Student: A phenylalanine catches my eye in this site, the first in a run of aromatic residues along a target helix. The target is a CRAL/TRIO N-terminal domain-containing protein from Allacma fusca.

Target sequence: MPEEEFSKENMSDLSRQEAMALEKFRPLAVPLCEYEEQASDENLLKWLRARDFNVRAAEEMLKKVRQLRVLFYAFYWDVIFVM

Starting minibinder: DSIEELVEEVIDDLVEEVKEVEGSPKPQRYFSEILLEAIIDVLTEFLEVSDDPELRRKARAVIRYARRAIENGEPASPDEMREILEEVFEILSQ

Predicted complex (target, then binder):
Amino acid sequence: MPEEEFSKENMSDLSRQEAMALEKFRPLAVPLCEYEEQASDENLLKWLRARDFNVRAAEEMLKKVRQLRVLFYAFYWDVIFVM
Amino acid sequence: DSIEELVEEVIDDLVEEVKEVEGSPKPQRYFSEILLEAIIDVLTEFLEVSDDPELRRKARAVIRYARRAIENGEPASPDEMREILEEVFEILSQ
């Protein structure tokens, strides 16, 4: 089927360097994601755009938010444990 | 307690990151938006299992605030983000 709106040309708002950063970031980010939507390219780009496509800085931000989510669930898990 | 200290350290690190991104020429609202989205996610899951009317009301208020901040392009300031995070942990720790 033709890839009308989701072709790489539609992602060409990204420079070649930005697209390469996404390809480099994806394997680092996916293991830190809890569910599929977090691993979508749209969501990964939010991380990269926040750090000017600096892959290392985006990974560090993601790790901090992952740690926050782990703490959220640690408290939440204790609450639902008695359920 | 060491868990409470860890929570404070995580909050401090996140708030410092919000401040750092605000000082950048890049749109800082992306990081604060990411944080607000994470808050919405966890409180939405909390609402699915909590029967406590007071905690549910508090969770809904935080979710509503976070959604409006994202929609209006007025992300929480570093001080507001700290207050929100502290409230979320208070809700979850009950």

Tutor: That is the target's Phe72. All structures and outcomes here are computed, not measured. Each step mutates the binder and is compared with the baseline, the best design so far.

Student: The binder's Glu17 forms salt bridges with target Arg51 and Lys64, and its Val88 rests on Phe72. Any penalty from Glu17 to Lys with Val88 to Ser?

Tutor: Yes, a large predicted penalty, with no reliable binding pose. Lysine may repel those positive partners, and serine offers less nonpolar surface, but their effects can't be separated.

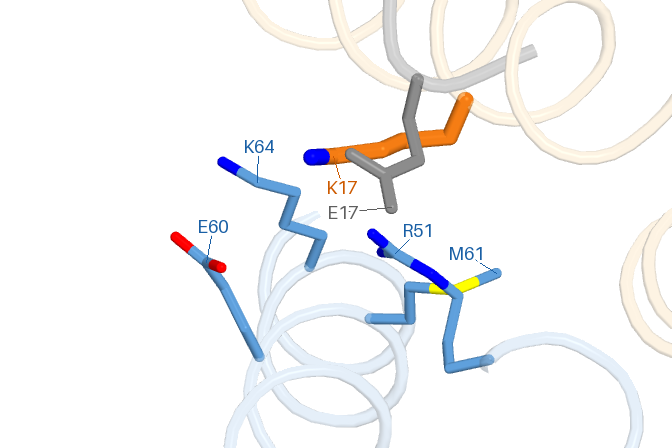
Glu17 to Lys near target Arg51 and Lys64, with the old side chain gray, the new one orange and target residues blue. The close-ups each come from a single predicted structure, whose polar contacts are dashed; a bond that most other predictions lack is treated as absent in the text.

Student: Tyr30 grazes target Ala50, and Phe31 lies against Met61 and Val65. I claim Tyr30 to Lys with Phe31 to Tyr binds better. Agree?

Tutor: Disagree; it is predicted to bind worse, and its placement is uncertain. Perhaps the added hydroxyl suits that nonpolar patch poorly.

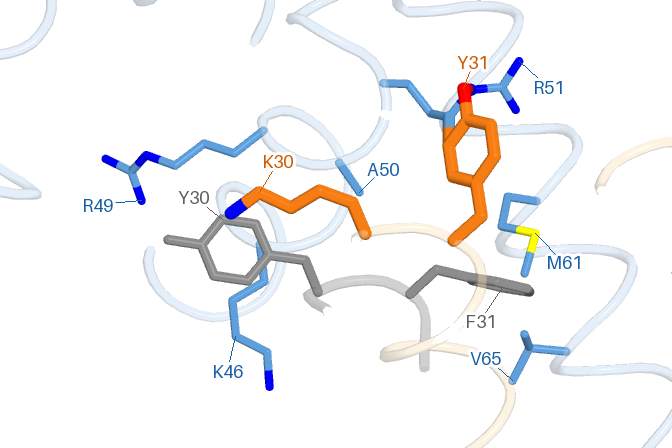
Tyr30 to Lys and Phe31 to Tyr, with target Ala50, Met61 and Val65.

Student: Ile34 contacts target Lys46 and Trp47. Does Ile34 to Val sacrifice binding strength?

Tutor: Yes, in the prediction, and no convincing pose emerges. Valine is one carbon smaller and may leave a gap beside Trp47.

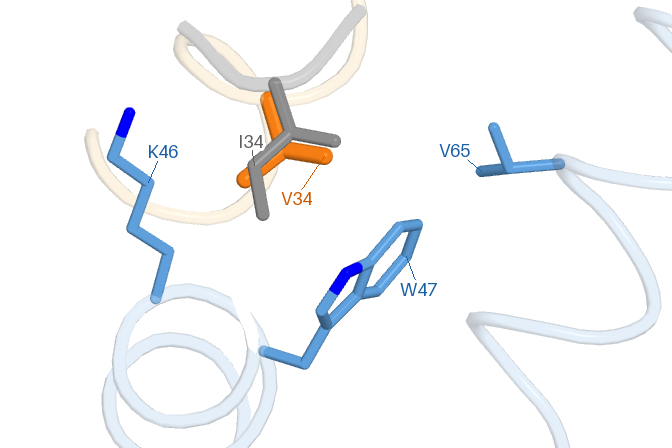
Ile34 to Val, with target Lys46 and Trp47.

Student: Val7 touches target Phe75, and Leu14 meets Lys64 and Leu68. Can I order Val7 to Glu with Leu14 to Phe without losing binding?

Tutor: No, predicted binding drops, leaving the pose unresolved. A charge against Phe75 or crowding near Leu68 could be responsible.

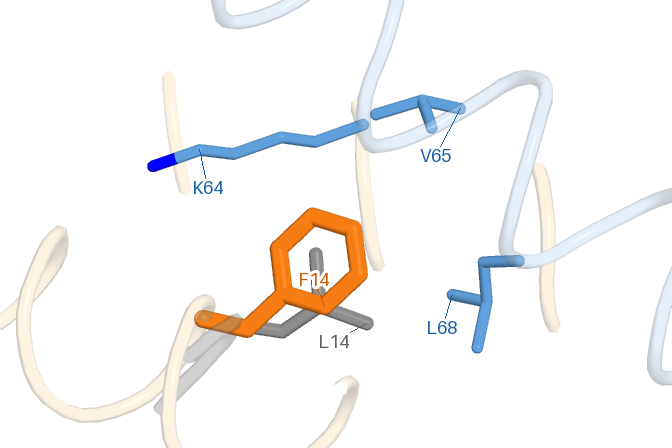
Leu14 to Phe, with target Lys64 and Leu68.

Student: Should I expect a boost from Glu17 to Tyr, Lys26 to Asn and Leu92 to Gln? Glu17 has its salt bridges, Lys26 no lasting contact, and Leu92 leans on target Phe72.

Tutor: No, expect a steep decline and no dependable pose. Bulk at 17 or a polar group against Phe72 might hurt, though no mutation is isolated.

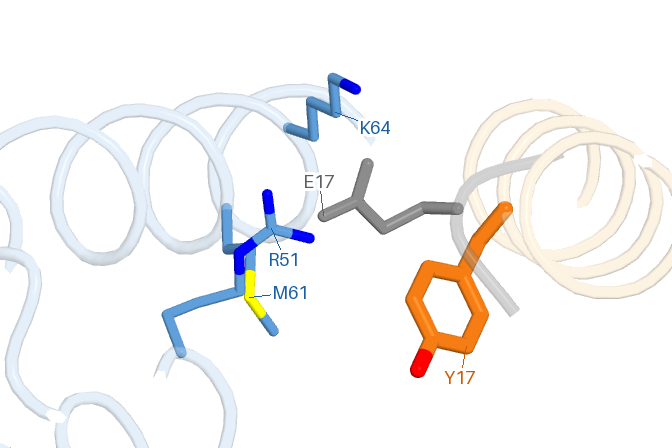
Glu17 to Tyr laid onto the earlier design's pose, with target Arg51, Met61 and Lys64.

Student: Any penalty from Lys26 to Asp alone, given that the lysine has no regular target partner?

Tutor: Yes, a heavy predicted one, and the pose is uncertain. The contacts don't explain it, though the new negative charge might repel target Asp52.

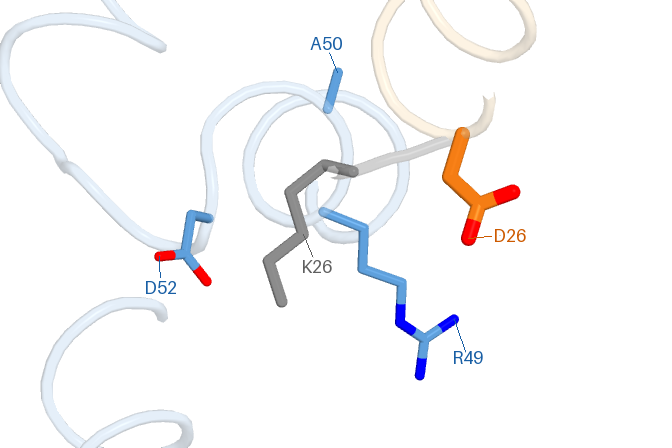
Lys26 to Asp laid onto the earlier design's pose, with target Arg49, Ala50 and Asp52.

Student: Ser24, in a binder loop, also lacks a consistent contact. My claim is that Ser24 to Asn beats the baseline.

Tutor: Agreed, it is predicted to bind far better and becomes the baseline. Asn24 only brushes target Asp52, too little to explain the gain. Other contacts shift, with the binder's Pro27 reaching Ala50 and its Asp13 reaching Lys64, so the loop may help seat the helices.

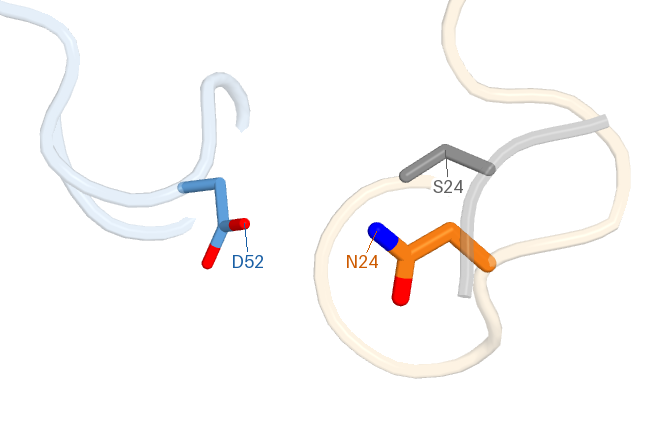
Ser24 to Asn, with target Asp52.

Student: Phe31 now touches target Ala50, Arg51 and Met61, and Ser93 touches Phe75. Does Phe31 to Lys with Ser93 to Met sacrifice strength?

Tutor: Yes, a great deal, as modelled. Met93 keeps the Phe75 contact, but Lys31 puts positive charge near Arg51, and the binder's Val10 and Leu14 lose target Leu68. Repulsion is a plausible cause.

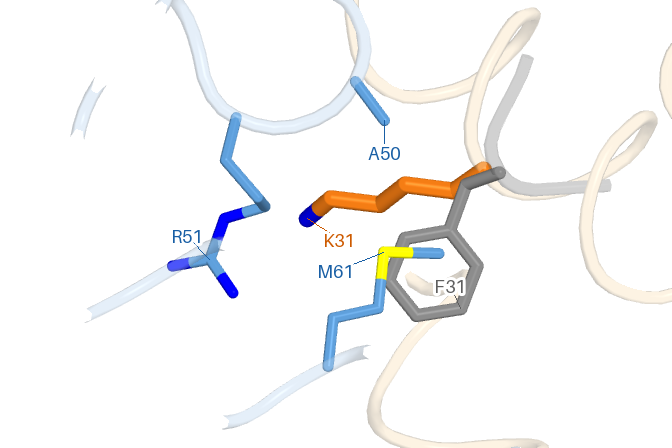
Phe31 to Lys, with target Ala50, Arg51 and Met61.

Student: Can I safely order Val88 to Thr, where the valine meets target Phe72?

Tutor: Yes, predicted binding holds steady, so the baseline stays. Threonine still touches Phe72, probably because it shares valine's branched shape.

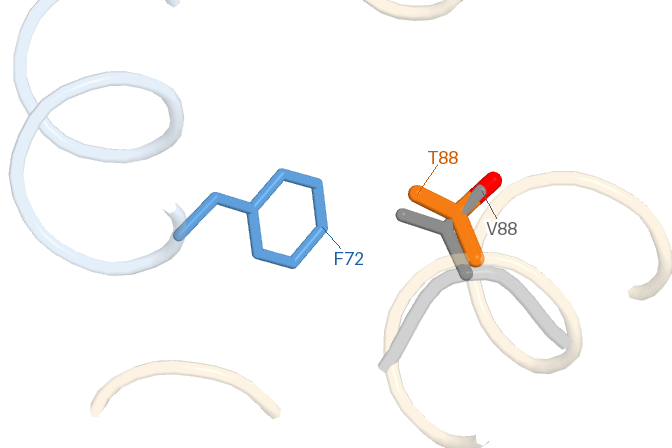
Val88 to Thr, with target Phe72.

Student: Should I expect a boost from Phe31 to Ile with Val88 to Pro, at the Ala50, Arg51 and Met61 patch and at Phe72 respectively?

Tutor: No, expect about the same, and neither is kept. Ile31 retains Ala50 and Met61, and Pro88 retains Phe72. The ring at 31 seems dispensable.

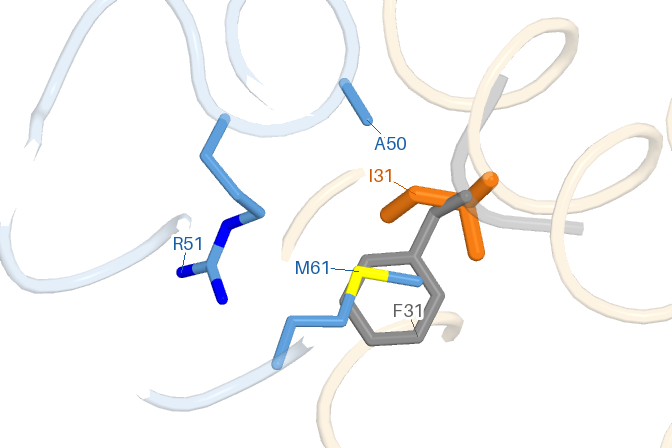
Phe31 to Ile, with target Ala50, Arg51 and Met61.

Student: Glu17 still pairs with target Arg51 and Lys64, while Tyr30 lies on Arg49 and Ala50. Any penalty from Glu17 to Asp with Tyr30 to Asp?

Tutor: Yes, a penalty is predicted. Asp17 pairs only with Lys64, and Asp30 touches only Ala50. Losing the tyrosine's broad surface may matter, but either mutation could contribute.

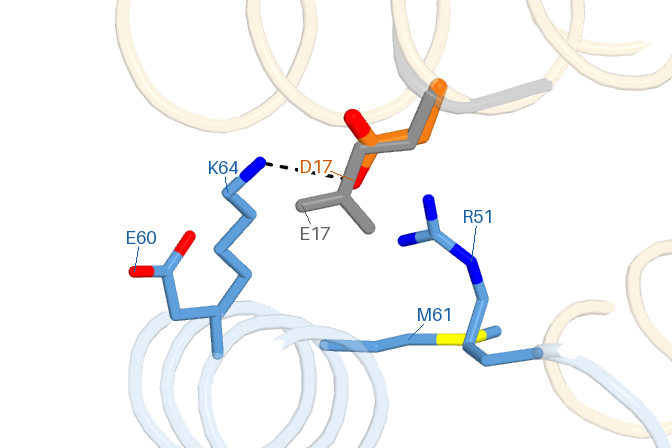
Glu17 to Asp, with target Arg51 and Lys64.

Student: Phe31 occupies its patch by target Met61, and Glu37 forms a salt bridge with Lys46. I claim Phe31 to Tyr with Glu37 to Trp is better.

Tutor: Disagree; the prediction is much worse. Tyr31 keeps only Met61, and Trp37 finds no stable partner. A misplaced hydroxyl and the lost charge pair are both candidates.

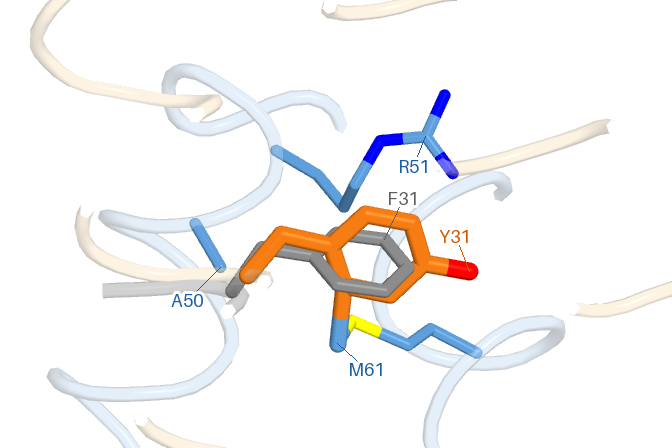
Phe31 to Tyr, with target Ala50, Arg51 and Met61.

Student: Pro27 touches target Ala50 and Asp52, next to Phe31's patch. Does Pro27 to Ala with Phe31 to Val sacrifice strength?

Tutor: No, predicted strength improves, and both join the baseline. Ala27 sits on Ala50, and Val31 on Ala50 and Met61. Compact nonpolar groups may fit more snugly, and alanine favors helices, but the credit belongs to the pair.

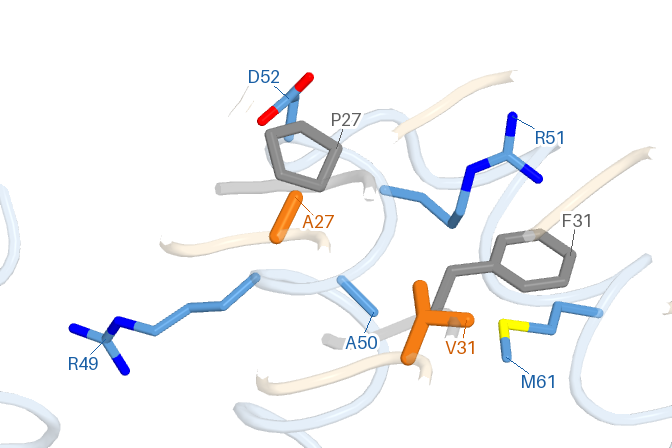
Pro27 to Ala and Phe31 to Val, with target Ala50, Asp52 and Met61.

Student: Ile3 contacts target Phe75, Lys26 has no partner, and Asp41 pairs with Arg69. Can I order Ile3 to Glu, Lys26 to Glu and Asp41 to Glu without losing binding?

Tutor: Yes, binding should be about level in the model, so the baseline stands. Glu3 only skims Phe75, while Glu41 keeps the salt bridge and hydrogen bonds to target Tyr35, perhaps offsetting that. Glu26 remains unpartnered, and its tolerance here weakens a simple charge explanation for Asp26.

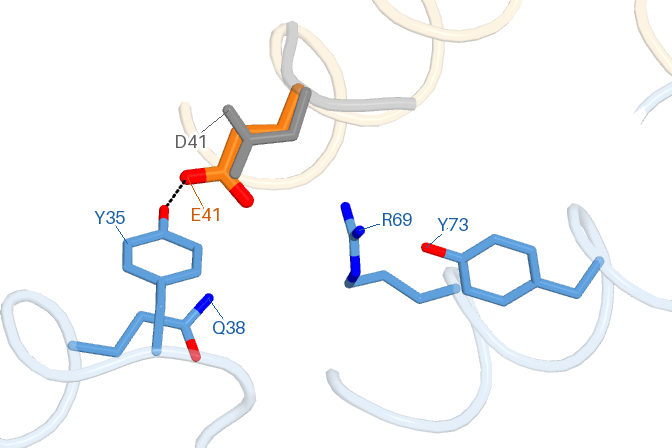
Asp41 to Glu, with target Tyr35 and Arg69.

Student: Should I expect a boost from Glu17 to Ala, Gln28 to Ser and Leu92 to Val? Glu17 bridges target Arg51 and Lys64, Gln28 has no steady partner, and Leu92 contacts Phe72, Phe75 and Tyr76.

Tutor: Yes, a boost is predicted, and all three enter the baseline. Val92 keeps those aromatic contacts, Ser28 stays unengaged, and Ala17 just grazes Arg51. The binder's Asp13 now pairs with Lys64, and its Phe89 gains Phe72. Glu17's salt bridges thus look replaceable, though no single mutation can claim the gain.

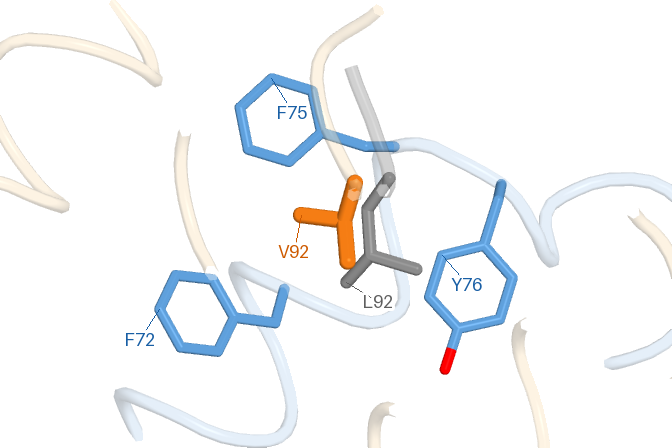
Leu92 to Val, with target Phe72, Phe75 and Tyr76.

Student: Ile34 now meets target Trp47 and Met61, Leu35 meets Met61, and Asp41 pairs with Arg69. Any penalty from Ile34 to Tyr, Leu35 to Phe and Asp41 to Gly?

Tutor: Yes, a severe predicted one, without a trustworthy pose. The rings may crowd Met61, while glycine removes a salt bridge and could loosen the helix.

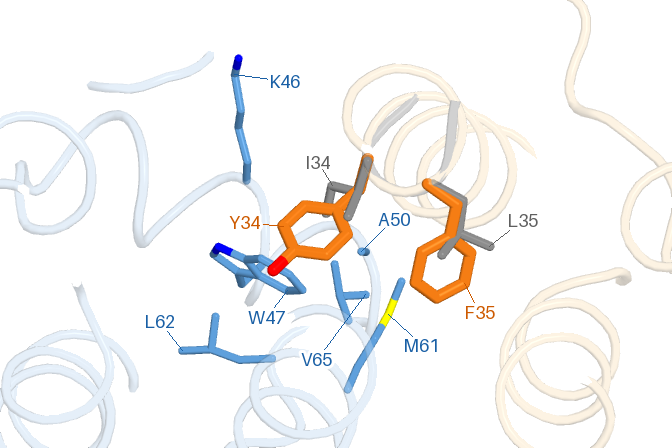
Ile34 to Tyr and Leu35 to Phe laid onto the earlier design's pose, with target Trp47 and Met61.

Student: Leu35 rests on target Met61, and Glu37 lightly touches Lys46 and Arg69. I claim Leu35 to Lys with Glu37 to Leu binds better.

Tutor: Disagree; it is predicted to be far worse, with no clear pose. Lysine may bury a charge against Met61, and leucine removes an acid near positive residues.

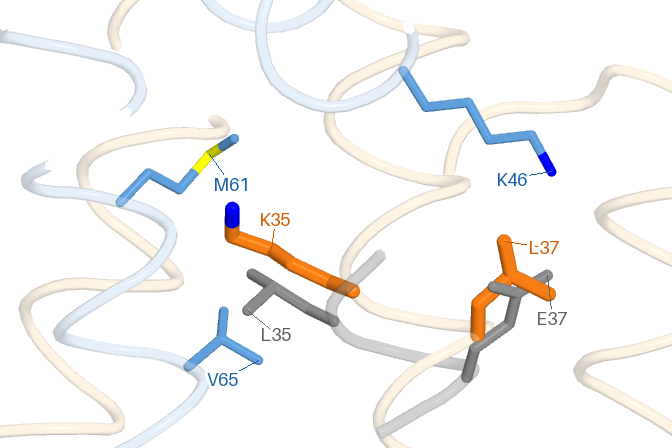
Leu35 to Lys and Glu37 to Leu, with target Lys46 and Met61.

Student: Which design is best overall?

Tutor: The one combining Glu17 to Ala, Ser24 to Asn, Pro27 to Ala, Gln28 to Ser, Phe31 to Val and Leu92 to Val. It is predicted to bind far better than the start, with a confidently modelled interface.

Final sequence: DSIEELVEEVIDDLVEAVKEVEGNPKASRYVSEILLEAIIDVLTEFLEVSDDPELRRKARAVIRYARRAIENGEPASPDEMREILEEVFEIVSQ

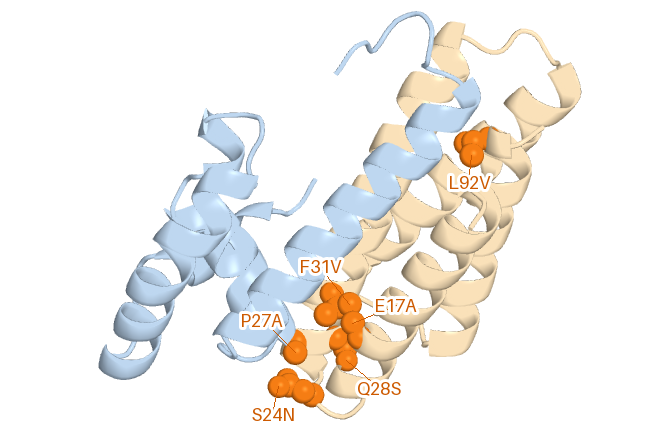
The final complex, with the target pale blue, the binder pale orange and side chains that differ from the start as orange spheres.

Student: So what does this target want?

Tutor: The predictions favor nonpolar cover on two patches. The binder's Val7, Val10, Leu14, Val42, Phe46, Phe89 and Val92 cover the target helix running from Leu68 through Phe72 to Tyr76. Its Ala27, Val31, Ile34 and Leu35 fit around target Trp47, Ala50 and Met61, with Tyr30 alongside.

Around these, the favored design pairs binder acids with target bases: Asp13 with Lys64, Glu20 with Arg51, Glu33 with Lys46 and Asp41 with Arg69. Asparagine at binder position 24 gives the clearest predicted gain from a single mutation, while 88 tolerates threonine or proline.

The predictions argue against valine at 34 and aspartate at 26. Less certainly, since they come with other mutations, they disfavor lysine or tyrosine at 17 and 31, rings at 34 and 35, lysine at 35, and nonpolar replacements for Glu37.